Designing a minibinder for a phosphoglycerate mutase family protein

The surface this binder covered, on a phosphoglycerate mutase family protein from Ligilactobacillus, had two parts. One was a helical patch of mixed polar and hydrophobic side chains. Beside it ran a strand with exposed backbone, aromatic rings and a cluster of lysines.

Target sequence: MTEFYLIRHGKTVFNQEGRFQGGKKDSALLKQSIEDAKKAGEYLKGTHFEAFFSSPMGRSKQTGKAVLEGMGLGDVSIGTIEGLREFDFGNWDGDLVSEHEKSSEFETFFKDPENFVPIEMQGEDYHQFVGRIQHAAEKIHLEHPNGKVLIFAHALVNTFLVKTLLGENLNKIRAEGLVDNTSLCILKTNDFAYFKLKMWNNTDYLK

Starting binder: SYLERLFKPGLSFEEFVKIFNEIDEEAEREEAEDGDDDDDDDIKSTREQRFRRFLLLYKSYLASLQQ

A model of the two together, with the target as the first chain:
């Protein structure tokens, strides 16, 4: 059985400013975000992981480093997986979310993912996104068919990976909300066809 | 990989359903053989949810061919 442990990166400057933060632009973790990541690491201390993976984005790698430090594994390397990169917001990346609120494309992005087409945004659509993140998870499963893997990624990556692997309706996922900064999800599979959710959006170790 | 059987250009709906049924029957057999000895409160996907996922992935694959 593969057990996917998925951590969303800690809160960043762009998160605090209410900006789009996708696969092309990055911002610094807040000072508290490093401490929160270490708490997540302390919670996971004593769990044996076969491997550690991260999105290529700096905010994800920096969170992963702090988590491993909290586990007492500060010298262990984290593999980078391109397919775990956050949603490509194209022209919206780094902009204030409020700057785009009057666009019909913005409304579709949030309320009707199934029919979202990124004409103005010039990024990816949800089908391209889901395809690449599930492909990345499949490659991990094939390499670690009977083990635990710890993965550092993003709000949309972690939320949509878990929910689409469980077969949730695409338009329902966004309306139900995204996972929190520094949260943990645990998803299990024997065959990458049948999935069991053990843990969703856990932040109890931050309280 | 199971997904490699799905990612073929020109796959008919009947061929898609056949591939899904083969994968899902094997997955259900393996899950039954794993046993229920841990009494977990884990949330399990239904067959309808698994079909929805495979259909979503096939749509994603077809979209990738239009580039």
């Amino acid at each position: 059985m593969t057990e996917f442990y998925l951590i969303r990166h800690g809160k960043t400057v762009f998160n605090q400013e209410g900006r789009f933060q996708g696969g092309k632009k990055d911002s610094a973790l807040l000072k508290q975000s490093i401490e929160d990541a270490k708490k997540a690491g302390e919670y996971l201390k004593g769990t044996h992981f076969e491997a550690f993976f991260s999105s290529p984005m700096g905010r994800s790698k920096q969170t992963g480093k702090a988590v491993l430090e909290g586990m007492g594994l500060g010298d262990v390397s984290i593999g980078t997986i391109e397919g775990l990169r956050e949603f490509d917001f194209g022209n919206w990346d780094g902009d204030l979310v409020s700057e785009h609120e009057k666009s019909s494309e913005f409304e579709t992005f949030f309320k009707d993912p199934e029919n979202f087409v990124p004409i103005e945004m010039q990024g990816e659509d949800y089908h391209q996104f889901v395809g690449r993140i599930q492909h990345a998870a499949e490659k991990i499963h094939l390499e670690h068919p009977n083990g635990k893997v710890l993965i550092f990624a993003h709000a949309l990556v972690n939320t949509f990976l878990v929910k689409t692997l469980l077969g949730e309706n695409l338009n329902k996922i966004r309306a139900e909300g995204l996972v929190d900064n520094t949260s943990l999800c645990i998803l299990k599979t024997n065959d990458f066809a049948y999935f069991k959710l053990k843990m969703w959006n856990n932040t109890d170790y931050l309280k | 990989s199971y997904l490699e059987r799905l990612f073929k250009p020109g796959l008919s709906f009947e061929e898609f359903v056949k591939i899904f049924n083969e994968i899902d029957e094997e997955a259900e057999r393996e899950e039954a053989e794993d046993g229920d000895d841990d009494d977990d409160d884990d949330i399990k996907s239904t067959r309808e949810q698994r079909f929805r996922r495979f259909l979503l992935l096939y749509k994603s694959y077809l979209a990738s061919l239009q580039q």

The binder had 67 residues, so every position above 100 here belongs to the target. Its first helix lay by target E138, its second by Y194 and K196, and its third across the helical patch. Between the second and third, an acidic loop led into a short stretch that formed backbone hydrogen bonds with target F195 and L197.

A script chose the replacements, making each design from the best one so far, the incumbent. All structures and outcomes here came from computation rather than measurement.

1. S45T and R53N together came out ahead of the starting binder in the prediction. In the loop, threonine kept serine's backbone pairing with target F195 and added packing and further hydrogen bonding to that residue. In the third helix, asparagine preserved arginine's hydrogen bond to target Q134 but no longer reached F192 or F195. A snugger loop may have helped, though neither replacement was tested alone. Both were carried forward.

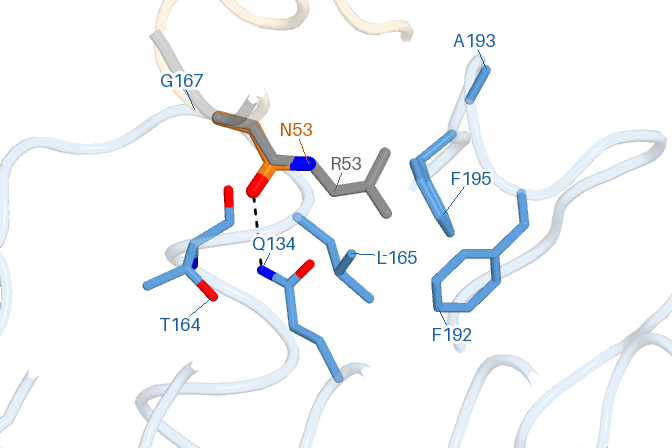
R53N near target Q134, T164 and L165, with the old side chain in gray, the new one in orange and target residues in blue. Throughout, dashed lines are the polar contacts of just the one model drawn; the discussion ignores those that don't recur across predictions.

2. With R29A, the design finished about level with the incumbent in the prediction. Neither arginine nor alanine at this second-helix position made lasting contact with the target, which probably explains why removing a long, charged side chain mattered so little. The incumbent kept R29.

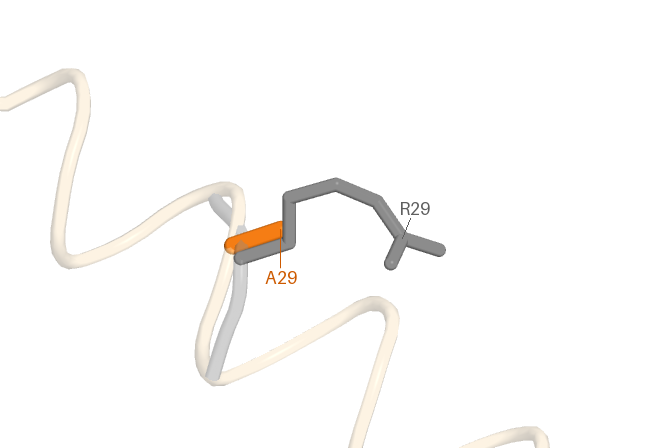
R29A on the binder, with no target residue close enough to be drawn.

3. K44P came out ahead in the prediction. The loop lysine had rested against target Y194 and K196, whereas proline touched only Y194, so added contact did not explain the gain. Proline may have stiffened the backbone between the strand-pairing residues I43 and T45, and losing a positive charge beside target K196 may also have helped. P44 joined the incumbent.

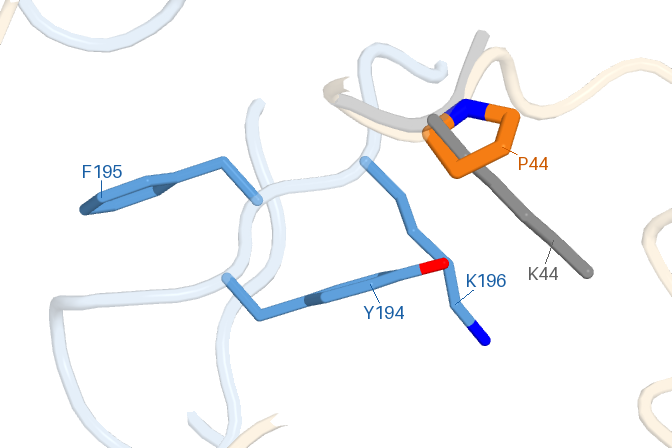
K44P beside target Y194, F195 and K196.

4. N53I put the design far behind in the prediction. The third-helix asparagine had hydrogen-bonded to target Q134 while sitting against T164 and L165. With isoleucine, the binder could not be placed reliably on the target. Both arginine and asparagine had offered Q134 a polar partner, which suggests that a branched hydrocarbon lacked the chemistry this site favored.

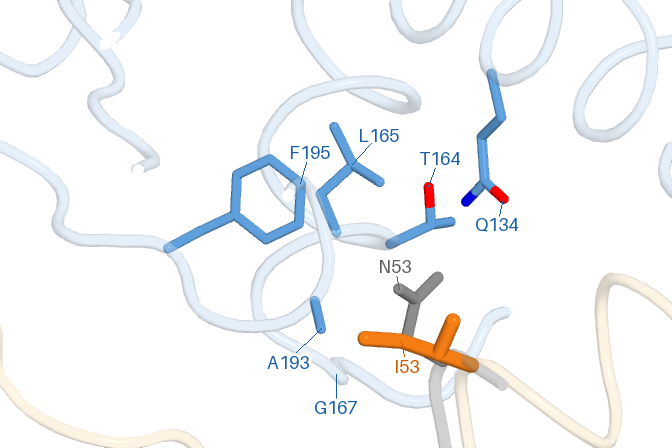
N53I with target Q134, T164 and L165 nearby.

5. The pair Q49N and F54Q came out far behind in the prediction. In the incumbent's third helix, Q49 had only grazed target L166, G167 and E168, while F54 lay against A193. The new design had no dependable modelled arrangement on the target. Losing the phenyl ring may have weakened the interface or the binder's own core, but the shorter side chain at 49 could also have contributed.

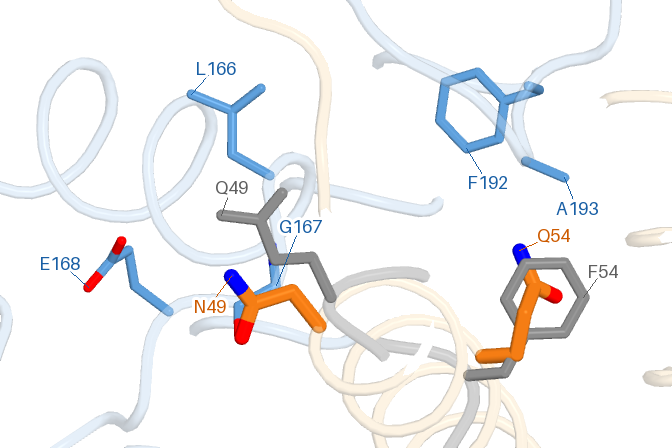
Q49N and F54Q with target L166, G167, E168, F192 and A193.

6. R52N with L55K moved far ahead in the prediction. Both sat in the third helix. Asparagine kept arginine's hydrogen bond to the backbone of target G167, perhaps with less flexibility to give up, while position 55 had no persistent target contact before or after. The first helix also changed partners: Y2 settled against target H135 and E138, and R5 formed a salt bridge with E138, replacing contacts from S1 and L3. The local contacts did not reveal which replacement drove this, and both entered the incumbent.

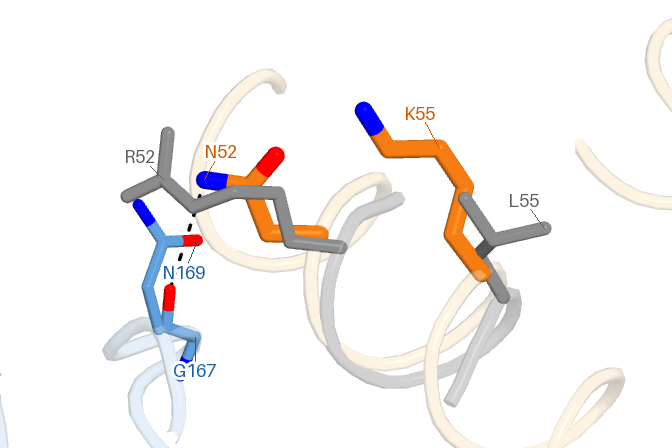
R52N and L55K, shown with target G167 and N169.

7. Combining D38Q and I43H left the design far behind in the prediction. In the loop, D38 had formed a salt bridge with target K196, and I43 had paired its backbone with L197. Neutral glutamine lost the bridge, and histidine lost the pairing, only brushing F195 and K196. Either loss could have loosened the loop's hold on the strand.

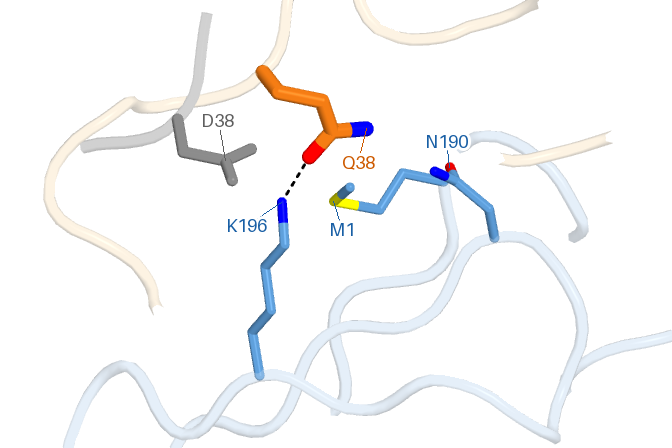
D38Q near target M1, N190 and K196.

8. The design carrying D42E and T45I came out far behind in the prediction. D42 had bridged to target K188, and T45 had fitted against L166 and F195, but no trustworthy placement emerged for the new binder. Glutamate kept the charge with a longer reach, while isoleucine kept the branching without the hydroxyl. The loop apparently tolerated at least one of these changes poorly.

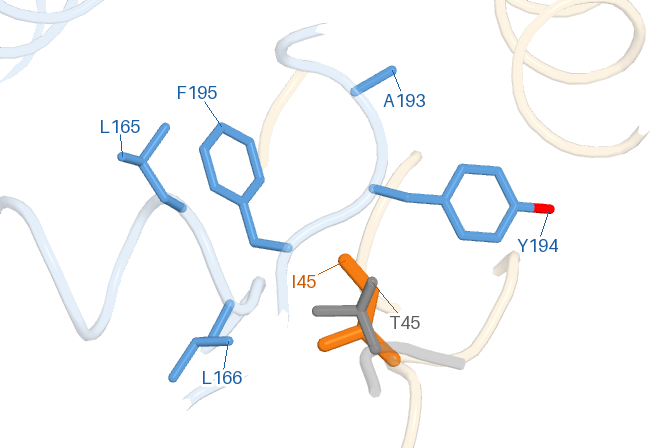
T45I among target L165, L166, Y194 and F195.

9. E30M and N52I fell behind the incumbent in the prediction. Methionine removed a negative charge from the second helix near the target's acidic D191, but made little contact itself. Isoleucine stayed against target G167 without asparagine's hydrogen bond to its backbone. That bond, which arginine had also made, was a plausible source of the setback, although the replacements were not separated.

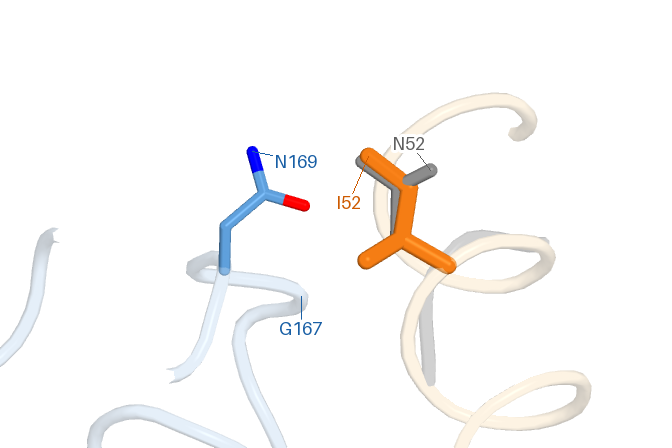
N52I beside target G167 and N169.

10. With Y2Q and A63E, the design landed far behind in the prediction. The first-helix tyrosine had nestled among target Q134, H135, E138 and F192, whereas glutamine made only glancing contacts. In the third helix, the new glutamate touched target H127 but brought its negative charge close to D125. Lost aromatic packing and added repulsion may both have counted.

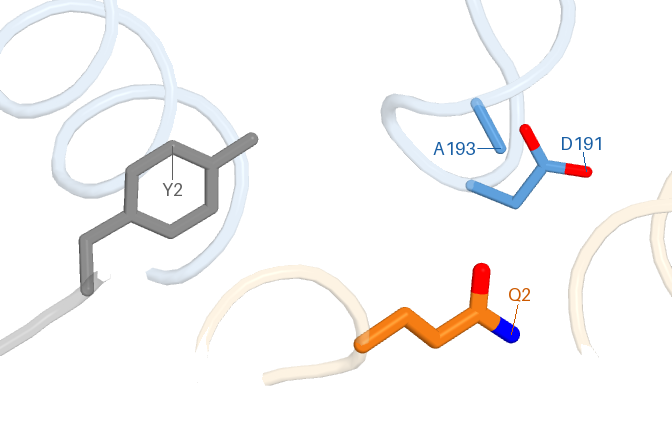
Y2Q near target D191 and A193, with the old binder laid onto the new pose.

11. Y2F plus T45G came out far behind in the prediction. Phenylalanine retained only target E138 from the tyrosine's packing partners, hinting that a ring alone was not enough. Glycine preserved the backbone pairing with target F195 but lost threonine's packing against L166 and F195, and probably made the loop more flexible. The cost could have come from either site.

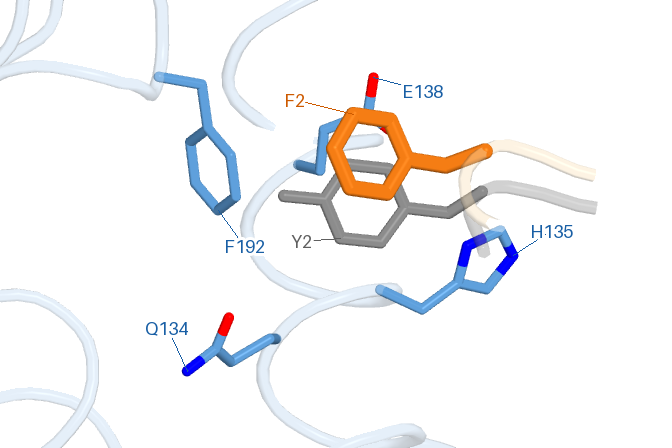
Y2F among target Q134, H135, E138 and F192.

12. E30K and K59A ended roughly even with the incumbent in the prediction. Lysine at 30 removed the like-charge pairing with target D191 but scarcely reached it, while alanine in the third helix gave up a salt bridge to target E114. Either both changes mattered little, or a gain offset a loss. Neither was kept.

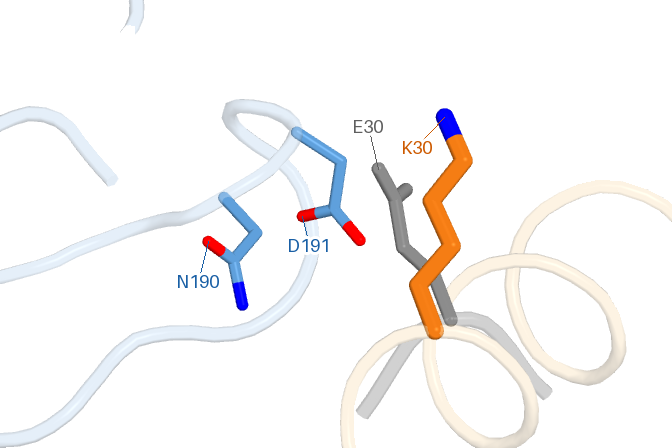
E30K next to target N190 and D191.

13. On its own, D42A came out far behind in the prediction. Alanine touched target K196 and K198 but could not replace aspartate's salt bridge to K188. The acidic loop rearranged, with binder D37 bridging to K188 and K196 while D38 lost its bridge to K196. The position of each charge therefore seemed to matter, since a neighboring aspartate did not make up the loss.

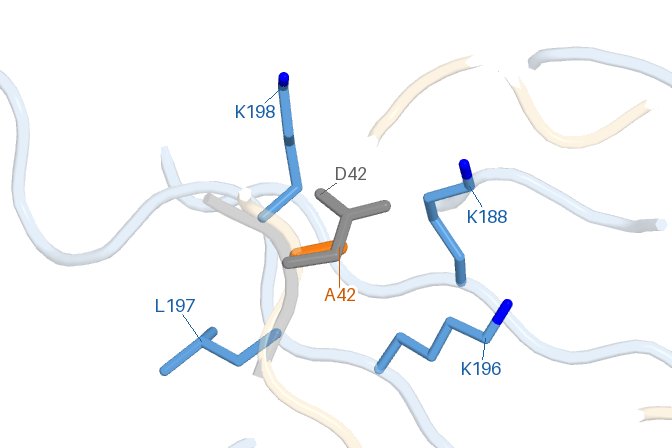
D42A with target K188, K196, L197 and K198.

14. The prediction placed A27W with E31W behind the incumbent. Both second-helix tryptophans found contacts, W27 with target A193 and Y194, and W31 with Y194 and K196. However, E31's salt bridge to K196 and hydrogen bond to N190 disappeared, and binder Y2 lost some of its packing. The added bulk apparently did not repay those losses.

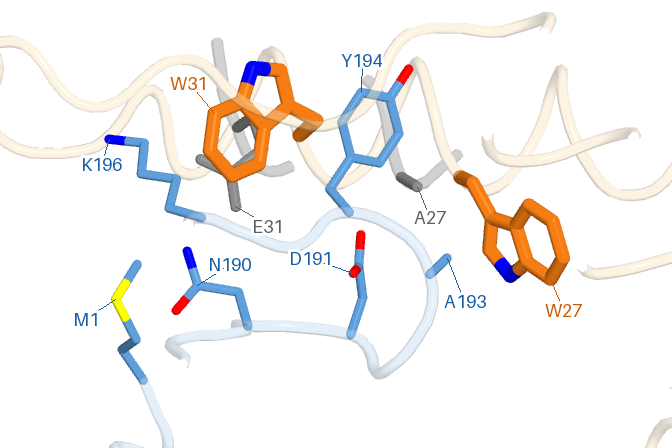
E31W and A27W near target N190, A193, Y194 and K196.

15. D38Q alone finished far behind in the prediction. Glutamine merely skimmed target K196, where aspartate had packed and formed a salt bridge. Binder Y2 also lost contact with H135, and R5 its bridge to E138. This replacement was thus enough for a large setback without the I43H of design 7, most likely because it removed the negative charge.

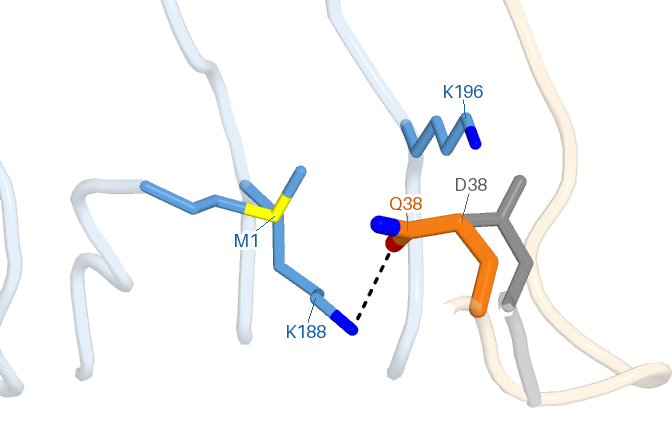
D38Q beside target M1, K188 and K196.

16. Together, E30R and T45S came out behind in the prediction. Arginine, like lysine before it, hardly engaged target D191. Serine kept the hydrogen bonding to target F195 but lost the packing against L166 and F195. This pointed to a role for threonine's methyl group, consistent with design 1, though position 45 was never changed alone.

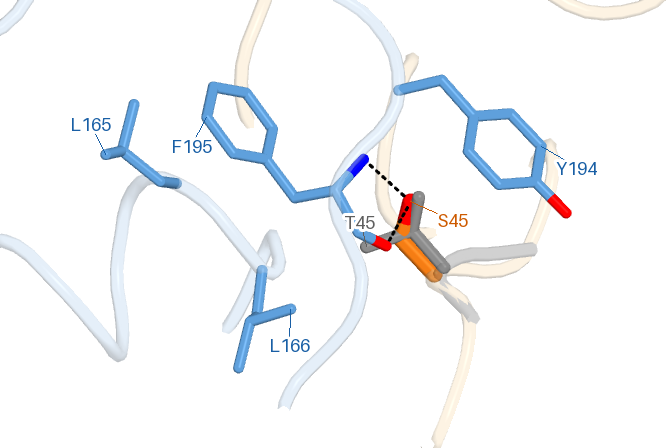
T45S near target L165, L166, Y194 and F195.

17. R50V came out far behind in the prediction. The third-helix arginine had lain against target Y194, and valine touched both Y194 and A193, so the local contacts offered little explanation. Elsewhere, binder E31 lost its packing with Y194, Y2 with H135, and R5 its bridge to E138. The long arginine may have helped hold the helices in position.

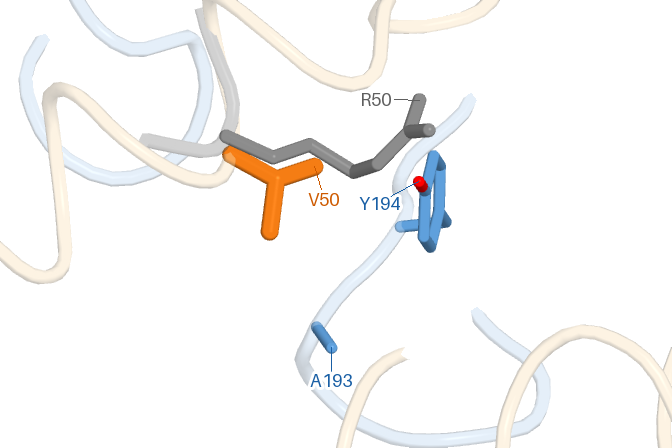
R50V beside target A193 and Y194.

The best overall was design 6, which carried K44P, S45T, R52N, R53N and L55K. It came out far ahead of the starting binder in the prediction, and its interface was modelled with confidence.

Final binder: SYLERLFKPGLSFEEFVKIFNEIDEEAEREEAEDGDDDDDDDIPTTREQRFNNFKLLYKSYLASLQQ

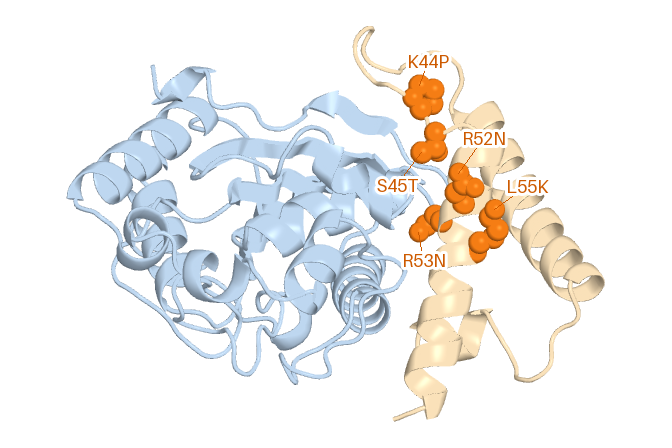
The whole final complex, with the target in pale blue, the binder in pale orange and side chains that differ from the start as orange spheres.

Along the target's strand, the predictions favored a binder that paired its backbone with F195 and L197 and met the nearby lysines with acids. That meant aspartate at binder 38 for K196 and at 42 for K188, and neutralizing either was very costly. Proline was preferred to lysine at 44, and arginine to valine at 50, both against target Y194. Glutamate at 31 and threonine at 45 also looked favorable, although that evidence came from paired replacements.

On the helical patch, the predictions favored hydrogen-bonding side chains, with asparagine at binder 52 for the G167 backbone and at 53 for Q134. Paired replacements also supported keeping tyrosine at 2 and phenylalanine at 54. Position 29, and possibly 30 and 59, left room for variation. For predicted binding, the changes to avoid were removing the loop's well-placed charges, disturbing its fit along the strand, and trading polar partners for hydrophobic bulk.